Editing an antibody Fv against ThiS

The target is the thiamine biosynthesis protein ThiS from a Gammaproteobacteria bacterium: MLGSSPIKIFINGDLKKFPQETNIVSVLESLNISSKHIAIEINESLVFRSYWEETHLKDGDKVEIVKAIGGG

The starting Fv, with its heavy chain (HC) and light chain (LC) each numbered sequentially, is: VH: EVQLVESGGGVVQPGRSLRLSCAASGFTFSDYIMHWVRQAPGKGLEWVAVIGSSGTSKYYADSVKGRFTISRDNSKSTLYLQMNNLRAEDTAVYYCARDLFLAGASEPRNGPAFAYWGQGTLVTVSS VL: QSVLTQPPSVSAAPGQKVTISCSGSSSNIGRLSVSWYQQLPGTAPKLLIYDNNKRPSGIPDRFSGSKSGTSATLGITGLQTGDEADYYCGTGDVFDPIFVFGGGTKLTVL

Co-folded model of the target and the binder:
């Protein structure tokens, strides 16, 4: 049982629960998603990859995991 | 006042190793993402590496992958660059730089900016 | 070759205006913020512009930044002899964990 209520966030439109203080890296690990050739948006704003560990999610956040566009 | 002071530069032969340090003061070092940037004599800026505030996330330019290791000791407010198997092409002034991004902020940022720089330390790799 | 392309040099007289371009791609300038740096001779770089068009405290408003599509522009008005320096753009990439600088532009104030 977590010490505080879990946060609820949308991952590609699906609601999922995570502990407080969850960051982007923890989300990818929890979902077993490779970090290669993907981009992350939170609430329609792109997040620079080196900031993923430093970016904490909030209750209600809408996260989009976007795969690389071909050729790039 | 924010200060970054690099040290550890010098003249070394190709194939040797060197460790650079960057001593930070005037801010909470453990709150910030840190970078190394280098500049070969008469040339432009080249980004080298980045390390997350906890020291876990590390990323490198292709030109140094497998040879250089970025690290930090937050208890000493010090950033490091371990440079192995040095080549003539690694000859440069090495700057440490503080990212504008404050760790733990809930607002995402979509591009780094380097507001604070040290004065650099010269590394010369020659036979 | 640099991923971000800048003209090697620009020049103008004191009091005039100059622009410096930075051309990239959809995976960098097209989607991520651009920063600009001034490097006076013999000194460390100094941040002029972040988040495409924002100035840090202490940077005069005659320095401006803008971005359109996959290109960014640094504008400098009211040129002074002290503006003679190298200027660099920089940005990251949405898919790879890298940062890149442009090749740099030498500004000569005649």
């Amino acid at each position: 049982m977590l010490g505080s209520s879990p946060i609820k966030i949308f991952i590609n439109g699906d609601l999922k629960k995570f502990p407080q203080e969850t960051n982007i890296v923890s989300v990818l690990e929890s979902l077993n998603i490779s970090s290669k050739h993907i981009a992350i948006e939170i609430n329609e704003s792109l997040v620079f990859r080196s900031y993923w560990e430093e970016t904490h999610l909030k209750d209600g956040d809408k996260v989009e995991i976007v795969k690389a566009i071909g050729g790039g | 006042e924010v200060q970054l002071v690099e040290s550890g530069g010098g003249v070394v032969q190709p194939g040797r190793s060197l460790r650079l340090s960057c001593a930070a003061s005037g801010f909470t070092f453990s709150d910030y993402i840190m970078h190394w940037v280098r500049q070969a004599p008469g040339k432009g800026l080249e980004w080298v590496a980045v390390i997350g505030s906890s020291g876990t996330s590390k990323y490198y330019a292709d030109s140094v992958k497998g040879r250089f290791t970025i690290s930090r000791d937050n208890s000493k407010s010090t950033l490091y660059l371990q440079m192995n198997n040095l080549r003539a092409e690694d000859t440069a002034v090495y700057y440490c730089a503080r990212d504008l991004f404050l760790a733990g902020a809930s607002e995402p940022r979509n591009g780094p900016a380097f507001a604070y720089w040290g004065q650099g330390t010269l590394v010369t790799v020659s036979s | 070759q640099s991923v971000l392309t800048q003209p090697p040099s620009v020049s103008a007289a004191p009091g005039q205006k100059v622009t410096i371009s930075c051309s990239g791609s959809s995976s960098n300038i097209g989607r991520l913020s651009v920063s600009w740096y001034q490097q006076l001779p013999g000194t460390a770089p100094k941040l002029l512009i972040y988040d495409n068009n924002k100035r840090p405290s202490g940077i005069p408003d005659r320095f401006s930044g803008s971005k359109s599509g996959t290109s960014a522009t640094l504008g400098i008005t009211g040129l002074q002899t002290g503006d003679e320096a190298d200027y660099y753009c920089g940005t990251g990439d949405v898919f790879d964990p890298i940062f890149v600088f442009g090749g740099g532009t030498k500004l000569t104030v005649l």

All structures and changes in binding described here are predictions, not measurements.

1. What does HC P112->Y / LC D93->N do to the starting design? The mutant ranks lower and is dropped. Originally, HC P112 in CDR-H3 rests against target F48, which LC D93 only grazes. The mutant cannot be placed reliably on the target, so its contacts offer no explanation.

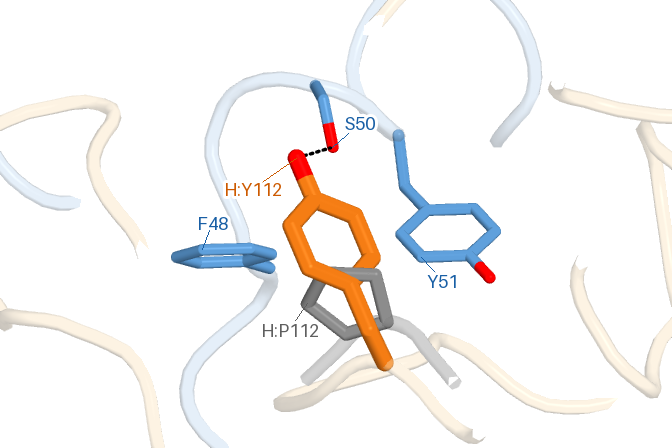
HC P112->Y with target F48, S50 and Y51; close-ups show the old side chain in gray, the new in orange and target residues in blue. These views use one predicted model apiece and draw its polar contacts as dashes; some don't hold up in repeat predictions, and the text doesn't count them.

2. How does HC G104->F / LC D93->F fare? Predicted binding is much stronger, and this becomes the incumbent. HC 104 trades a backbone hydrogen bond with target E54 for packing against target H56, while LC 93 remains marginal. LC F95 also reaches target K67, though HC S57 loses a backbone bond to target E53. The new CDR-H3 ring plausibly helps by burying more surface, but neither edit is tested alone.

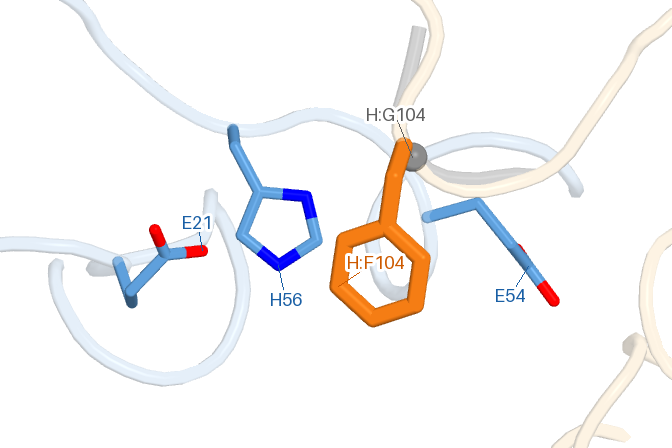
HC G104->F with target E21, E54 and H56.

3. What follows from HC I33->L / HC Y59->F / HC F101->Y / LC V94->M? The set is expected to enhance affinity and is carried forward. HC L33 adds target S50 to its contacts, HC F59 adds target R49, and the longer LC M94 adds target A39. HC R109 gains a backbone hydrogen bond to target F48 as HC G111 loses one to target Y51. Broader nonpolar packing may outweigh the near withdrawal of HC Y101.

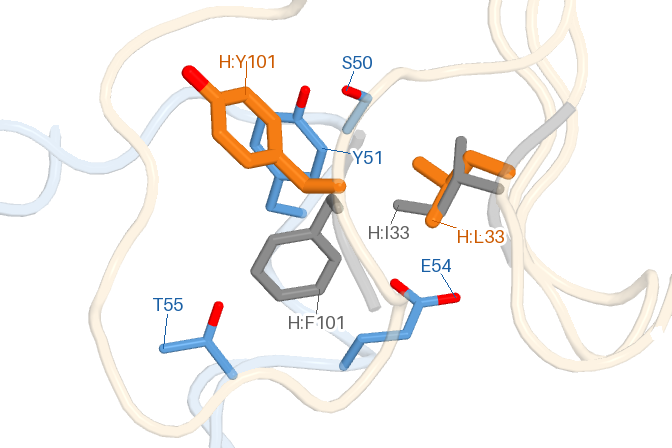
HC I33->L / HC F101->Y with target S50, Y51, E54 and T55.

4. Does HC L33->P / LC L32->R help or hurt? It is predicted to be damaging, so the incumbent stays. Proline in CDR-H1 no longer reaches target S50, and HC F104 parts from target E54 and H56. LC R32 still meets target L46 and F48, but its charge probably suits these nonpolar neighbours poorly.

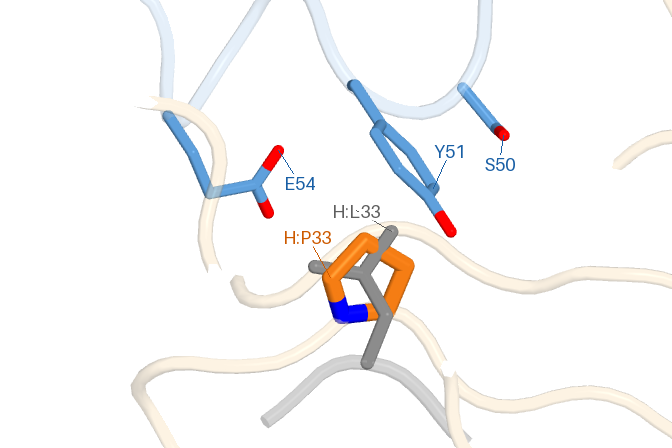
HC L33->P with target S50, Y51 and E54.

5. Where does HC F59->L / HC F104->W rank? It ranks below the incumbent. HC L59 preserves contact with target R49 and S50, but tryptophan at HC 104 finds no stable partner, whereas phenylalanine lies against target E54 and H56. The larger ring may not fit there.

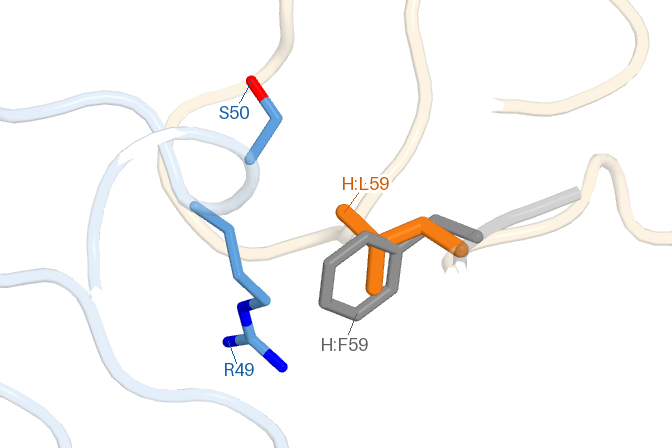
HC F59->L with target R49 and S50.

6. What is the effect of HC S57->A / HC R109->P? Predicted binding is weaker. Alanine lacks the hydroxyl that bonds HC S57 to target E53. Proline at HC 109 stays against target Y51 but loses the backbone hydrogen bond with target F48, perhaps because its ring constrains the loop and removes the amide hydrogen.

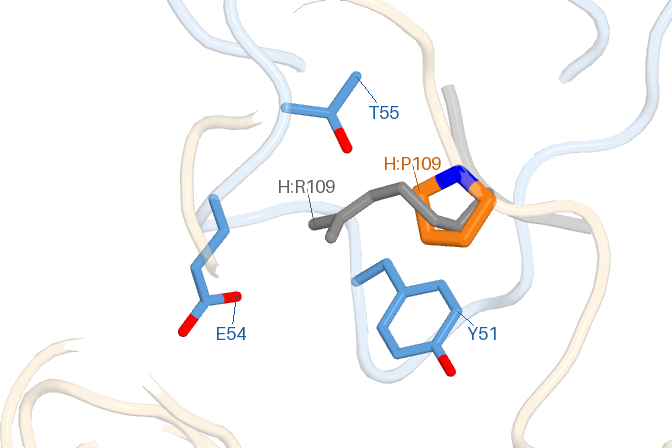
HC R109->P with target Y51, E54 and T55.

7. How does HC S54->N / HC A103->V / HC S106->K / HC N110->D compare? It is expected to reduce affinity. HC N54 and HC V103 keep their partners, and HC 106 has little contact to lose. HC D110 touches target L46 but no longer bonds to its backbone, possibly because aspartate lacks asparagine's hydrogen-bond donor. HC F104 also leaves target E54, and no single edit can be blamed.

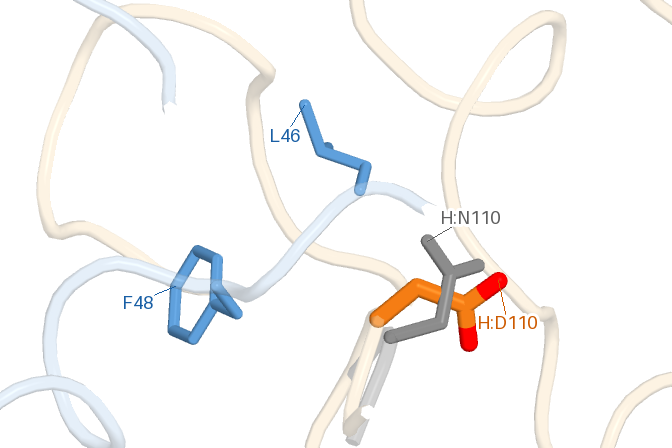
HC N110->D with target L46 and F48.

8. What happens with HC R109->T / LC M94->F? The mutant ranks far lower. Threonine gives up the backbone bond to target F48 and most contact with target Y51. Nearby, HC N110 loses its bond to target L46 and HC P112 leaves target Y51. Since LC F94 retains target A39 and L46, a shifted CDR-H3 is a plausible cause.

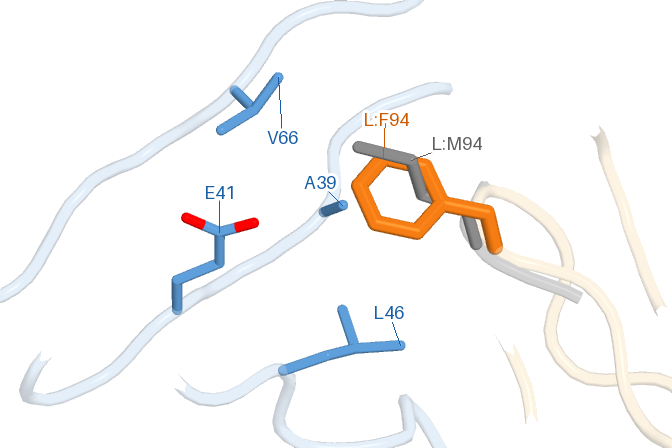
LC M94->F with target A39, E41, L46 and V66.

9. What comes of HC Y101->S / LC P97->L? The pair is predicted to be severely damaging. Serine actually engages target Y51 more than tyrosine does, although HC P112 loses that contact. Leucine at LC 97 abandons target R49, suggesting that proline holds CDR-L3 in a useful shape.

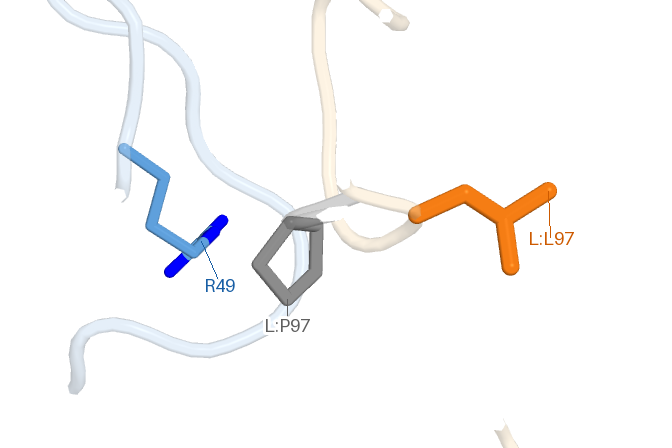
LC P97->L with target R49.

10. How does the design respond to HC N110->Q / LC F95->R? Predicted binding is much weaker. LC F95 covers target I38, A39, V66, K67 and A68; arginine picks up target H37 but releases V66 and K67. This largely nonpolar patch probably prefers a ring to a charge. Meanwhile, the longer HC Q110 bonds to target S45 instead of the target L46 backbone.

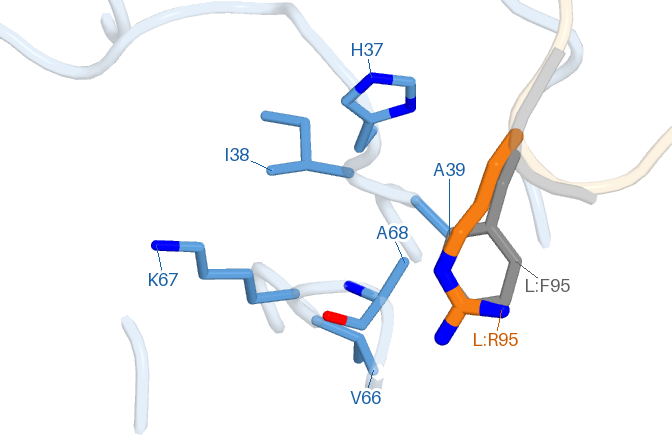
LC F95->R with target H37, I38, A39, V66, K67 and A68.

11. Is HC S54->A / LC R31->I a gain or a loss? A loss of affinity is expected. Both edits remove polar interactions: the hydrogen bond from HC S54 to target E53, and the incumbent's salt bridge from LC R31 to target E41. Isoleucine's contact with target L46 apparently does not compensate.

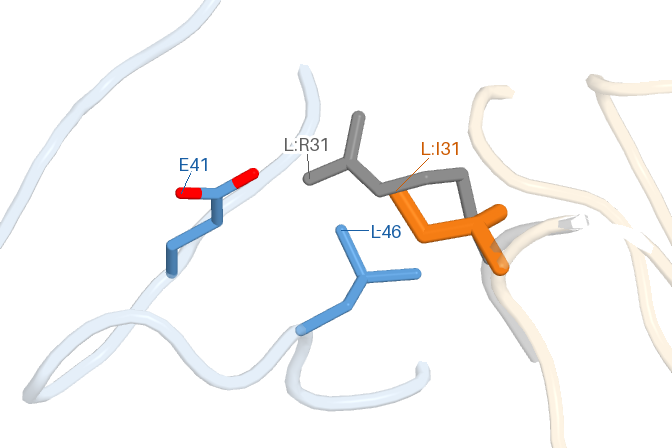
LC R31->I with target E41 and L46.

12. What does HC F59->Y / HC G111->K bring? It ranks lower than the incumbent. The restored tyrosine still meets target R49 and S50, and lysine only skims target Y51. On either side of it, HC N110 loses its bond to target L46 and HC P112 separates from target Y51, so a long side chain may disturb the loop.

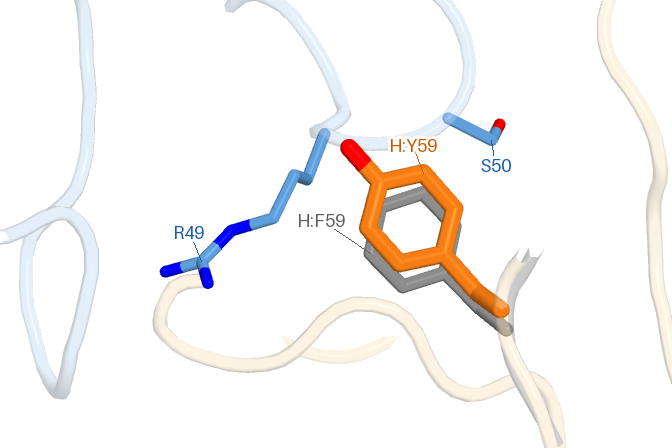
HC F59->Y with target R49 and S50.

13. How does HC G111->S / LC I98->S turn out? It is predicted to be advantageous and becomes the incumbent. Like the residues they replace, both serines only brush target F48, with HC S111 also near target Y51. The gains lie elsewhere: HC P108 meets target S45, and HC R109 hydrogen-bonds to target T55. Any benefit therefore seems indirect, perhaps through loop positioning.

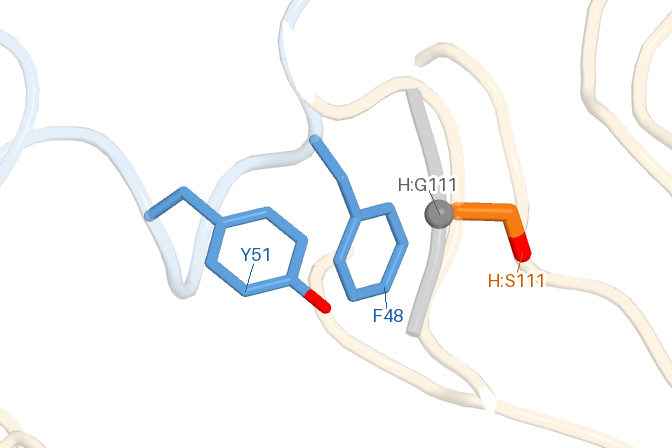
HC G111->S with target F48 and Y51.

14. What results from LC L32->Y / LC P97->S? Affinity is expected to fall sharply. Tyrosine keeps target L46 and F48, and serine keeps target R49. HC P108 loses target S45 while LC R31 gains target L46, but these small shifts do not explain so large a drop.

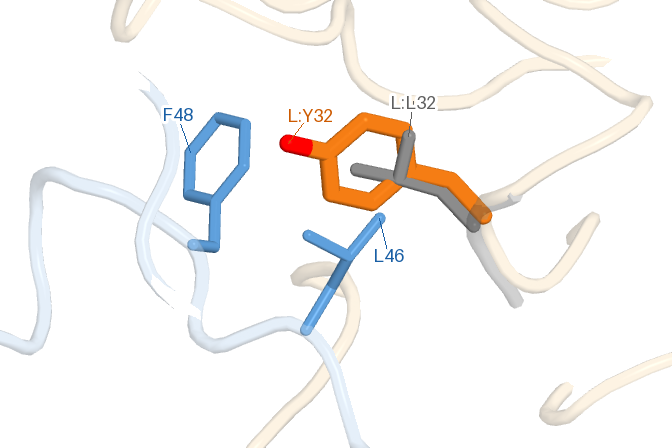
LC L32->Y with target L46 and F48.

15. Where does HC G52->E / HC S57->F / HC D99->N / LC D96->H land? It ranks far lower, and its binding arrangement is too uncertain to read. In the incumbent, HC S57 bonds to target E53 and HC D99 to target Y51. Altering these, or adding a negative charge near target E54, could be responsible.

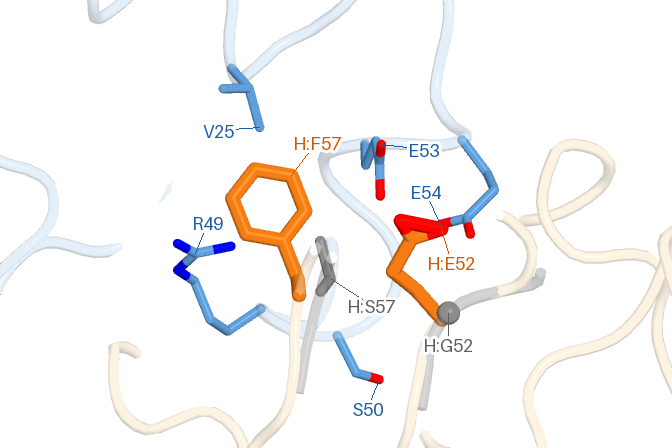
HC S57->F / HC G52->E, overlaid on the incumbent's pose, with target V25, R49, S50, E53 and E54.

16. What does HC S53->N / HC T56->Y change? Predicted binding becomes much weaker, and the incumbent stays. Asparagine retains the backbone hydrogen bond to target E54 but loses the one made by serine's hydroxyl, while tyrosine hardly engages target E53, threonine's partner. CDR-H2 seems to fit this acidic stretch of helix better with small hydroxyl side chains.

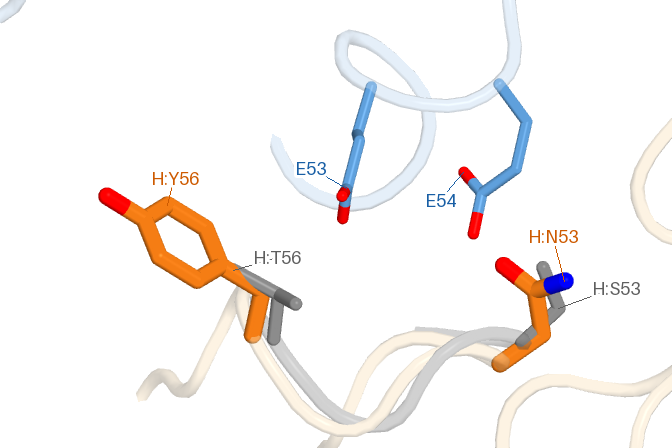
HC S53->N / HC T56->Y with target E53 and E54.

The best design is mutant 13, which ranks far above the start and has a confidently modelled interface. It carries HC I33->L / HC Y59->F / HC F101->Y / HC G104->F / HC G111->S / LC D93->F / LC V94->M / LC I98->S.

Its sequence is: VH: EVQLVESGGGVVQPGRSLRLSCAASGFTFSDYLMHWVRQAPGKGLEWVAVIGSSGTSKFYADSVKGRFTISRDNSKSTLYLQMNNLRAEDTAVYYCARDLYLAFASEPRNSPAFAYWGQGTLVTVSS VL: QSVLTQPPSVSAAPGQKVTISCSGSSSNIGRLSVSWYQQLPGTAPKLLIYDNNKRPSGIPDRFSGSKSGTSATLGITGLQTGDEADYYCGTGFMFDPSFVFGGGTKLTVL

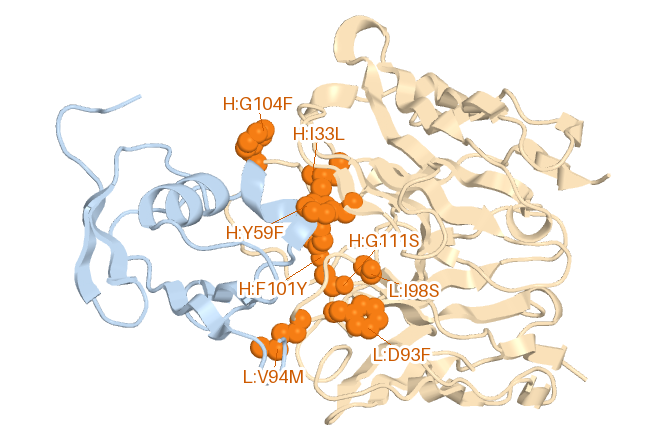
The final complex, with the target in pale blue, the binder in pale orange and side chains that differ from the start as orange spheres.

Because every mutant combines edits, preferences at single positions are inferences. At the target helix, the predictions favor small hydroxyl side chains at HC 53, 54, 56 and 57 facing target E53 and E54, with HC D99 bonding to target Y51. Around these they favor nonpolar packing: leucine at HC 33, and phenylalanine at HC 59 and at HC 104, which reaches target H56.

Along target S45 to F48, they favor a CDR-H3 that keeps HC R109, N110 and P112, with a small residue at HC 111. From the light chain, they favor LC L32 against target L46 and F48, LC M94 and F95 over the patch around target A39, LC P97 beside target R49, and a positive LC R31 opposite target E41.

The predictions disfavor charges against the nonpolar patches, removal of the partners of the target's glutamates, bulky residues at HC 52 to 57, and new prolines at HC 33 or 109. Extra size is no sure gain either: tryptophan at HC 104, tyrosine at LC 32 and phenylalanine at LC 94 all appear only in lower-ranking mutants.